Side-chain swaps in a minibinder against bile acid 7-alpha dehydratase

The target is bile acid 7-alpha dehydratase.

Target sequence: MTLIESLEARVRRLEDADAIRRLKARYFTCCDRKDPQGMRDCFAPGLVHIDYGRIGTFDTRDALVDVFTQLGCHPYIVEMHHGVNPAIDVLDDTHARGTWGLHYQMIDTNARTLTQLGAYYDDEYRKVDGEWKIAGTRCVVTSTLSARYEGDAPGVLFAGVQPPAA

Starting binder, the first template: GYPLKITRKVLSYLINNMFPDKPEAAAELIRLAEDGSPESREEFRRLAEKLMDELPENGFIRTFFVPHGVEVIPDN

Backbone model:
């Protein structure tokens, strides 16, 4: 392998990692901006593994989008997804994995609730037709504070740690 | 405010995933949501809150379903 070929391979791995970071950010943006088709396009077609704990496990992107559309895709569900601390490992030309922290806030203006939530992601990525896609994702909630803000002062509805499933 | 409108398919999926070890309670929650009367909506809330006290890792139902209430709509 020549020096130029070695450098090109290293640059491709850096470009792949950057593309994957952009992919995850696009996923979060689609969630926050209520774009179910954009969310769908972040995932690989066919069989995937999506493990969102209590929300459920999903074997296809359309199954997840169904839940998002009905529960989350409303103007009164005001969400913020901030992915933090990415660690991306590009394994080969078409496979990668990553971990992310999540800082999440949801304001429900209909129910007048606020939820703050911490989590981490364990992700698998696959390059499909030249584009990186999410092929597996597991979200593990590590903290939740939920409160109602109707009335003179907020009342706590829930506070706790959501341990990983065994 | 107004209730969370949800198809039976998605509601059943979520409730059964939240309470895999309590299929009779899960079925009762689904039945109450489908009935939709004021009495059934209150009983849904009461049963959901009881189940949350027993299974605190299921805070999702307390965060979404209890504050809104649930209205079952036809599948598309």
């Amino acid at each position: 392998m020549t020096l130029i070929e070695s450098l090109e391979a290293r640059v491709r791995r850096l470009e792949d990692a950057d593309a994957i970071r952009r992919l995850k950010a696009r996923y979060f943006t689609c969630c926050d901006r209520k774009d179910p088709q954009g969310m769908r396009d972040c995932f690989a077609p066919g069989l995937v593994h999506i493990d969102y704990g209590r929300i459920g496990t999903f074997d296809t992107r359309d199954a997840l989008v169904d839940v998002f559309t009905q529960l989350g895709c409303h103007p009164y569900i005001v969400e913020m997804h901030h992915g933090v601390n990415p660690a991306i490992d590009v394994l080969d030309d078409t496979h990668a994995r990553g971990t992310w922290g999540l800082h999440y806030q949801m304001i429900d203006t209909n129910a007048r609730t606020l939820t703050q939530l911490g989590a981490y992601y364990d992700d698998e990525y696959r390059k499909v037709d030249g584009e990186w896609k999410i092929a597996g994702t597991r979200c593990v909630v590590t903290s939740t504070l939920s409160a109602r803000y109707e009335g003179d002062a907020p009342g706590v509805l829930f506070a706790g740690v959501q341990p990983p499933a065994a | 405010g107004y209730p969370l409108k949800i198809t039976r398919k998605v509601l059943s999926y979520l409730i059964n995933n939240m309470f895999p070890d309590k299929p009779e309670a899960a079925a009762e929650l689904i039945r109450l949501a489908e009935d939709g009367s004021p009495e059934s909506r209150e009983e849904f809330r009461r049963l959901a809150e009881k189940l949350m006290d027993e299974l605190p890792e299921n805070g999702f139902i307390r965060t979404f379903f209890v504050p809104h209430g649930v209205e079952v709509i036809p599948d598309n």

All structures and binding outcomes here are computed predictions, not laboratory measurements.

When Y2→E and H68→R are introduced into the binder, predicted binding is essentially unchanged, and the template stays. Loop residue 2 gives up its packing on target Y76 and its backbone hydrogen bond to N110. Helical residue 68 trades packing and hydrogen bonds in the same area for a salt bridge with target D108. Pairing those charges may offset the losses.

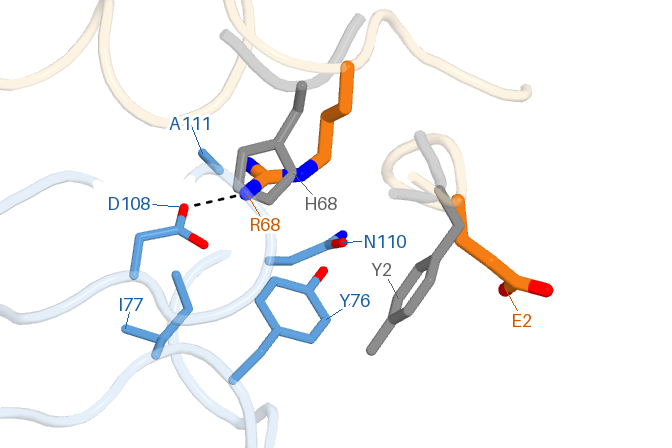
H68→R and Y2→E near target Y76, D108 and N110, with old side chains gray, new ones orange and target residues blue. Only one of the repeated predictions is pictured each time, with dashes for its possible hydrogen bonds; some don't hold up in repeat predictions, and the text doesn't count them.

The predicted effect of V10→S with G59→E is severely detrimental, so both are dropped. No reliable complex emerges. V10, in the binder's first helix, packs on target V67 and Q70, which a small polar serine would probably cover poorly. G59 has no steady contact, but a glutamate there could also be responsible.

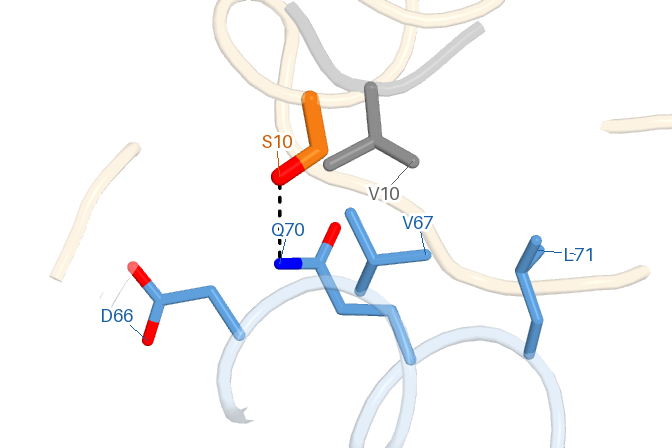
V10→S beside target D66, V67, Q70 and L71.

The variant with Y13→H and P67→I is predicted to bind more tightly, and it becomes the template. Histidine keeps tyrosine's packing on target F58, while its hydrogen bond shifts from the backbone of target T57 to that of I55. In the binder's fourth helix, proline only grazes target A111, whereas isoleucine packs on A111 and R148 and generally suits a helix better. Either swap could supply the gain.

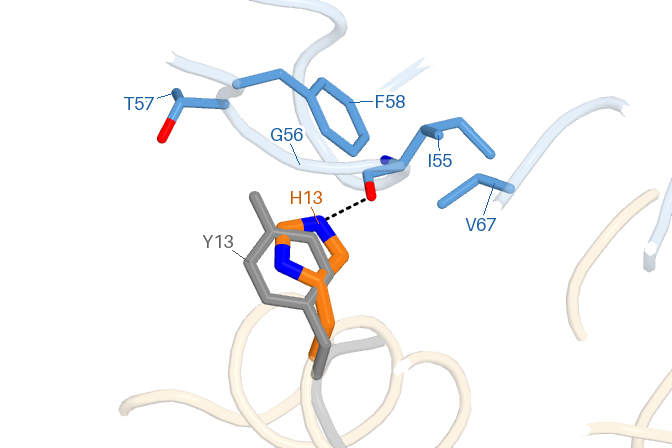
Y13→H beside target I55, G56, T57 and F58.

Following K5→Q and L14→M, the modelled complex shows about the same binding, and neither swap is kept. Strand residue 5 merely brushes target Q70 in both forms. Methionine at 14 retains leucine's contacts with target I55 and L71 and adds V67, so this greasy patch seems to accept either side chain.

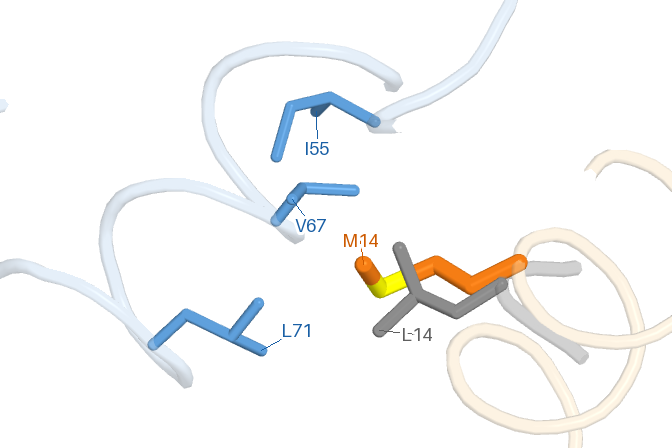
L14→M among target I55, V67 and L71.

The T7→I, V10→I form is predicted to grip the target far less tightly and is set aside. The model cannot place it with confidence. Binder T7 hydrogen-bonds to target Q70 through both backbone and side chain, and isoleucine has no hydroxyl to offer. Extra bulk at 10 might also crowd target V67 and Q70.

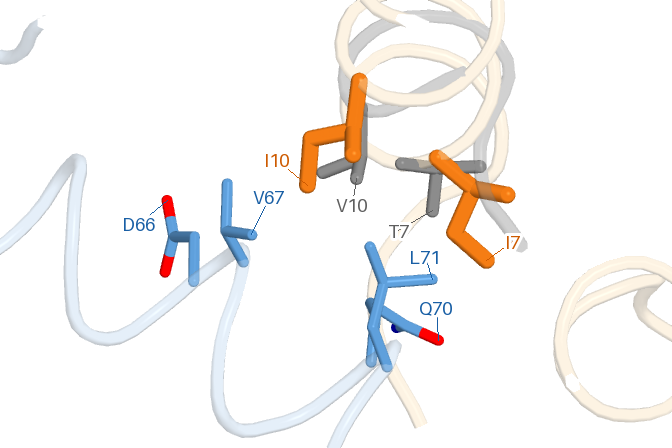
T7→I and V10→I facing target D66, V67, Q70 and L71.

Should the binder carry I61→M and F64→L, its predicted affinity holds steady, as does the template. Residue 61 goes from grazing target R54 to having no steady partner. Leucine at 64 keeps target L71 but loses I77, while binder F60 shifts toward L71. These hydrophobic contacts apparently allow some rearrangement.

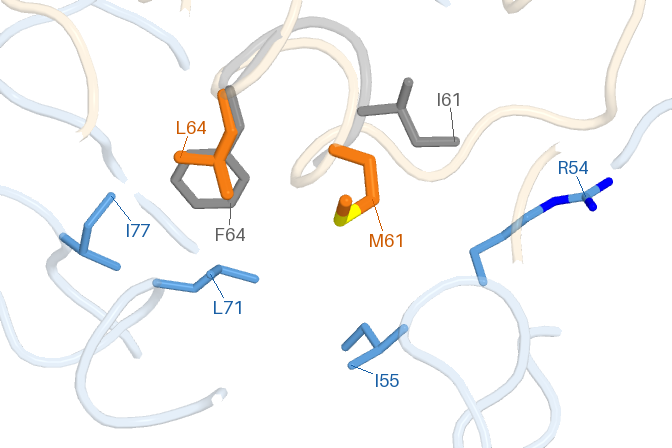
I61→M and F64→L near target R54, I55, L71 and I77.

When I61→F is introduced, predicted binding improves, and the variant becomes the template. This lone swap turns a marginal contact into packing on target R54 and I55, probably because a broad ring covers surface that isoleucine cannot. Nearby, binder E57 gains a salt bridge with target R54, and binder P56 settles on target F158.

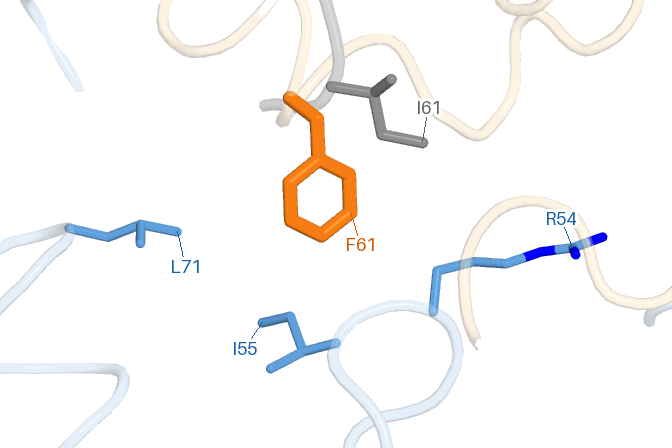
I61→F beside target R54, I55 and L71.

The computed effect of H13→M with P56→M is unfavorable, and the pair is discarded. Methionine at 13 still meets target F58 but loses G56 and cannot make histidine's hydrogen bond to the I55 backbone. In the binder's loop, methionine at 56 scarcely reaches target F158, where proline packs. Both losses may matter.

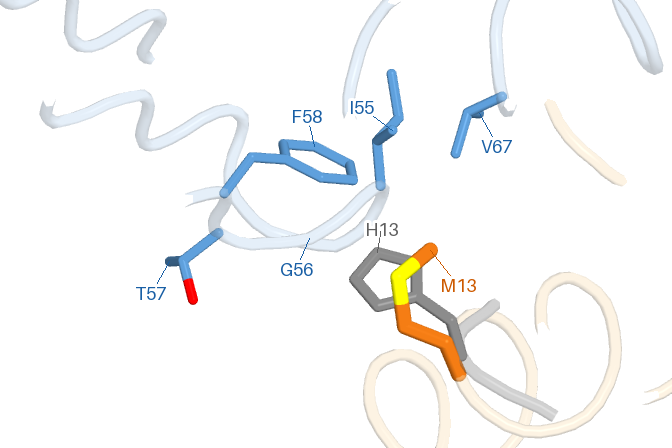
H13→M facing target I55, G56, T57 and F58.

The variant with L4→N and F61→V is expected to bind less tightly than the template, which stands. Strand residue 4 still lies against target L71, though a polar amide is a poorer match for leucine. Valine at 61 loses the ring's packing on target R54 and I55, consistent with a need for size there.

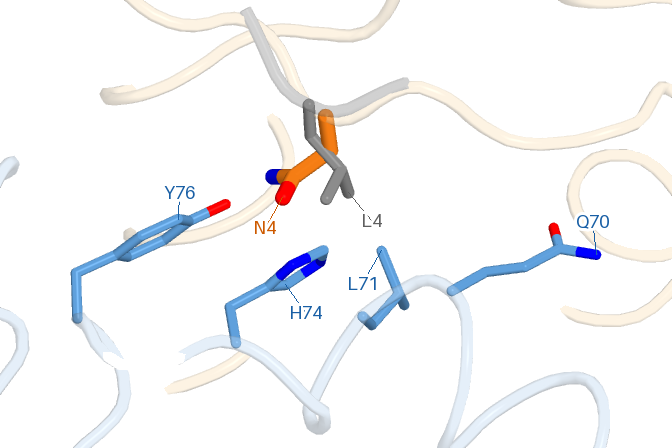
L4→N near target Q70, L71, H74 and Y76.

Following N17→W and T63→H, the complex shows greatly impaired predicted binding, so neither is retained. Tryptophan spreads from target G56 onto G53 and R54. Histidine at 63 adds packing on target M106 and D108 but loses threonine's hydrogen bond to T113. Binder H13 and L14 also lose their hold on target I55, suggesting that added bulk disturbs the fit despite the new contacts.

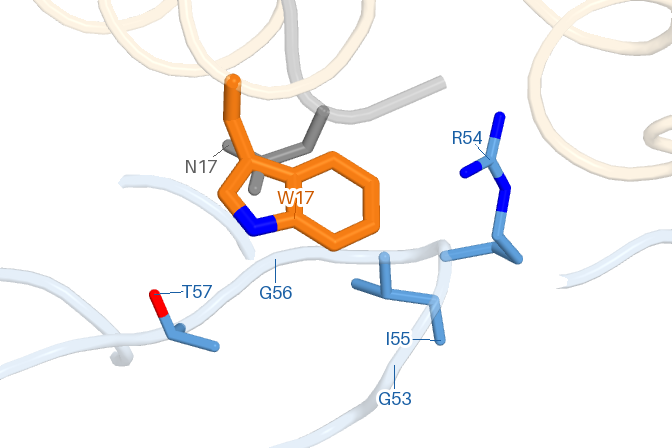
N17→W over target G53, R54, I55 and G56.

The V10→T, H68→N form is expected to grip less tightly and is not carried forward. Threonine keeps target V67 and Q70 and adds a hydrogen bond to Q70, but loses D66. Asparagine at 68 hydrogen-bonds to target D108 and N110, yet lacks histidine's packing, including that on Y76 and A111. The new polar contacts seem not to repay the lost coverage.

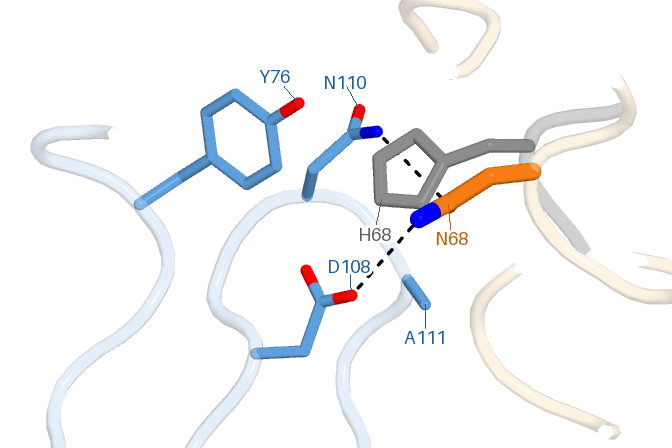
H68→N beside target Y76, D108, N110 and A111.

Should the binder carry N17→M and F61→Q, its predicted affinity falls, so the template is unchanged. Methionine adds target T57 to the existing G56 contact, but glutamine only skims target R54 and I55. Losing the ring at 61 is again a plausible cause, although the swap at 17 may share in it.

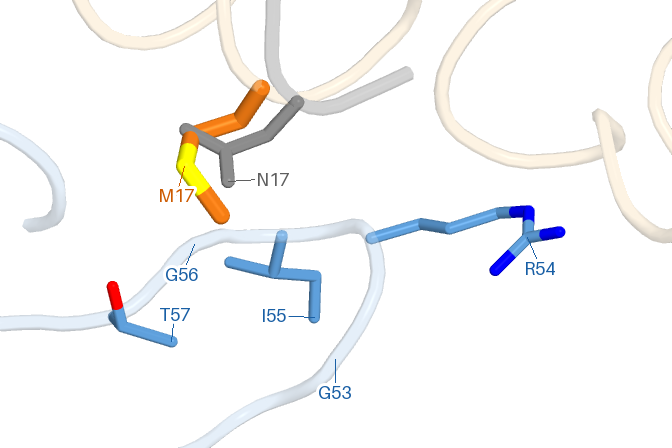
N17→M near target R54, G56 and T57.

When R62→L and T63→H are introduced, predicted binding weakens, and both are dropped. Residue 62 loses only a light touch on target L157. The larger change is at 63, where threonine's hydrogen bonds to target D108 and T113 vanish and histidine makes only glancing contact with R148 and L157.

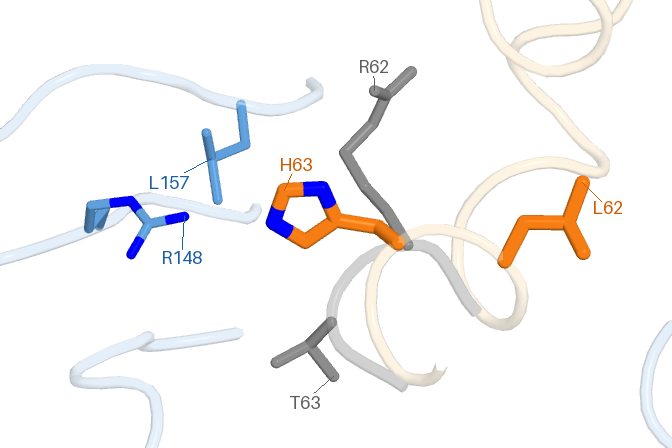
R62→L and T63→H near target R148 and L157, with the old binder laid onto the new pose.

The predicted effect of I6→R is strongly detrimental, and the template keeps isoleucine. No dependable pose is found. This strand residue has little contact with target Q70 and L71 in the template, so contacts do not explain so large a loss. A long charged side chain may disrupt the binder's own packing or sit badly beside target L71.

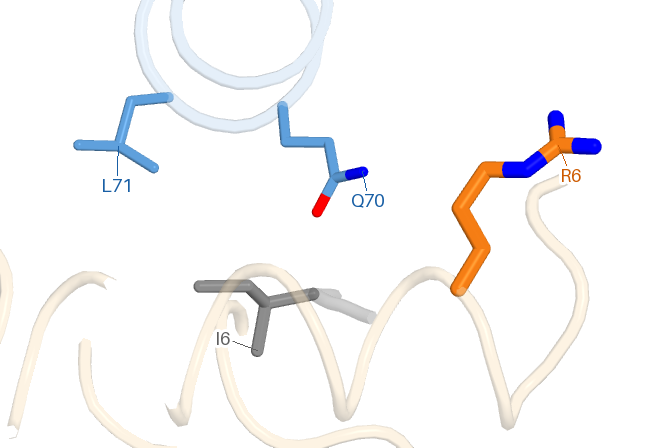
I6→R near target Q70 and L71, with the variant laid onto the earlier design's pose.

The variant with H13→S and T63→H is predicted to bind less tightly, and it is set aside. Serine seems too short to replace histidine, losing target I55, G56 and F58. Histidine at 63 bonds to target D108 but again forfeits the hydrogen bond to T113. Every variant containing T63→H has fared worse, though always with a second swap present.

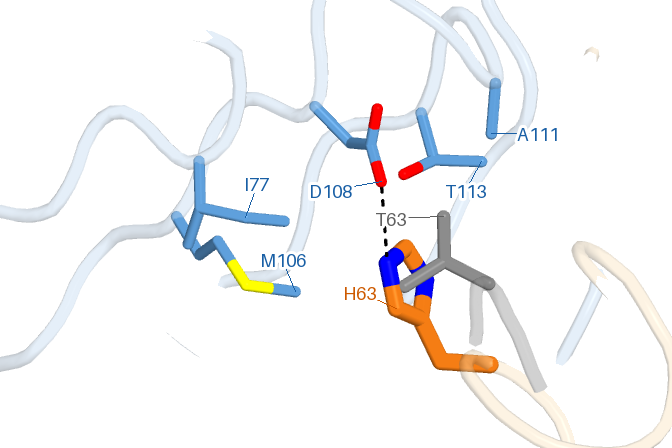
T63→H among target M106, D108 and T113.

Following Y2→E and G59→A, the modelled complex shows improved binding and becomes the template. Residue 2 loses its packing on target N110. Glycine at 59 only brushes target S146, whereas alanine packs on T144 and generally steadies a helix. Binder F60 and F61 also gain contacts with target I55 and L71, respectively. Alanine is the likelier contributor, but neither swap is tested alone.

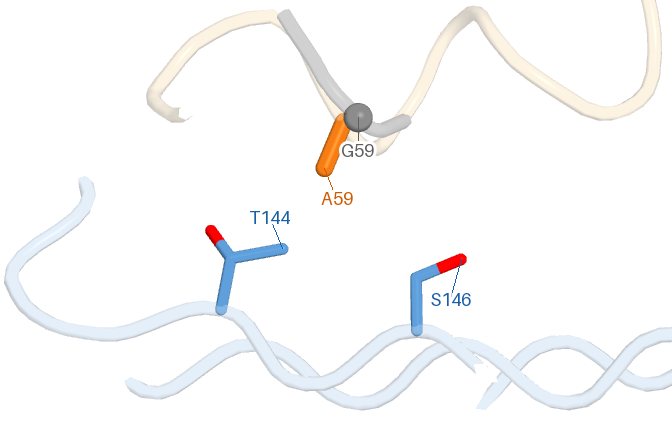
G59→A beside target T144 and S146.

The L55→F, F61→W form is predicted to grip more tightly, and both swaps are kept. Binder loop residue 55 has no steady target contact before or after. Tryptophan preserves the packing on target I55 and L71 and adds hydrogen bonding to the backbone of R54 and I55. Its ring NH, which phenylalanine lacks, offers a likely explanation, though residue 55 could help indirectly.

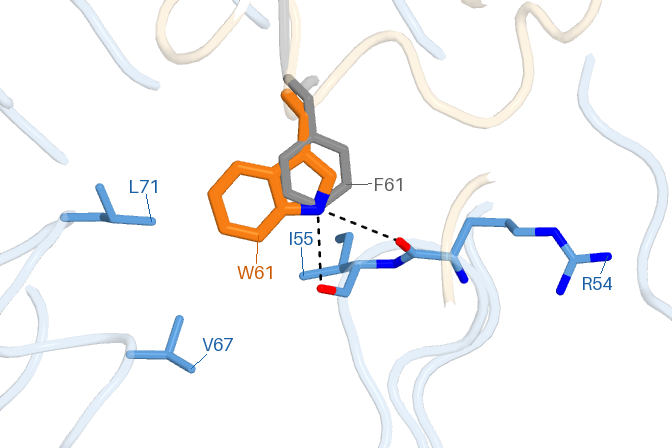
F61→W among target R54, I55, V67 and L71.

This template is the best design overall, with a confidently modelled interface and far better predicted binding than the start. It carries Y2→E, Y13→H, L55→F, G59→A, I61→W and P67→I.

Final binder: GEPLKITRKVLSHLINNMFPDKPEAAAELIRLAEDGSPESREEFRRLAEKLMDEFPENAFWRTFFVIHGVEVIPDN

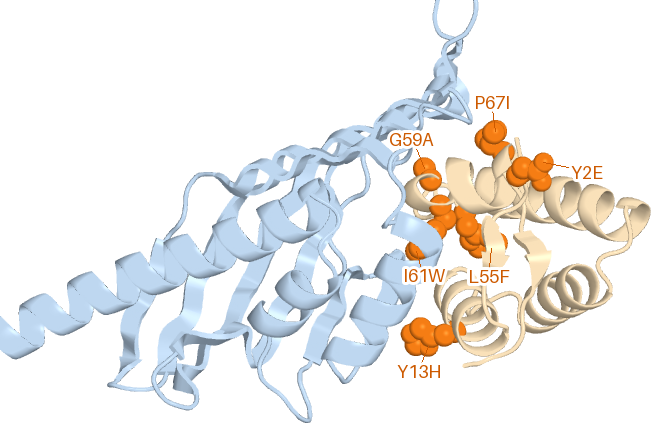
The whole final complex, with the target pale blue, the binder pale orange and side chains that differ from the start as orange spheres.

The predictions favor hydrophobic cover over target I55, V67, L71, I77, Y104 and M106, supplied by binder L4, I6, V10, L14, F60, W61 and F64. The clearest preference is for a large aromatic at 61, ideally one that can also hydrogen-bond to the backbone of target R54 and I55. Methionine at 14 and leucine at 64 appear tolerable.

Around that patch, the predictions favor modestly sized polar residues: binder T7 at target Q70, H13 and N17 along the target's backbone from G53 to T57, and T63 and H68 at target D108, with T63 also reaching T113. They also lean toward alanine at 59, which ends up against target F158, and isoleucine at 67, against target A111 and R148.

The clearest thing to avoid is arginine at binder position 6. Evidence from paired swaps also argues against replacing T7, V10 or H13, putting bulkier residues at 17 or 63, and using small or polar ones at 61. Added contacts do not reliably improve predicted binding when they come at the cost of existing ones.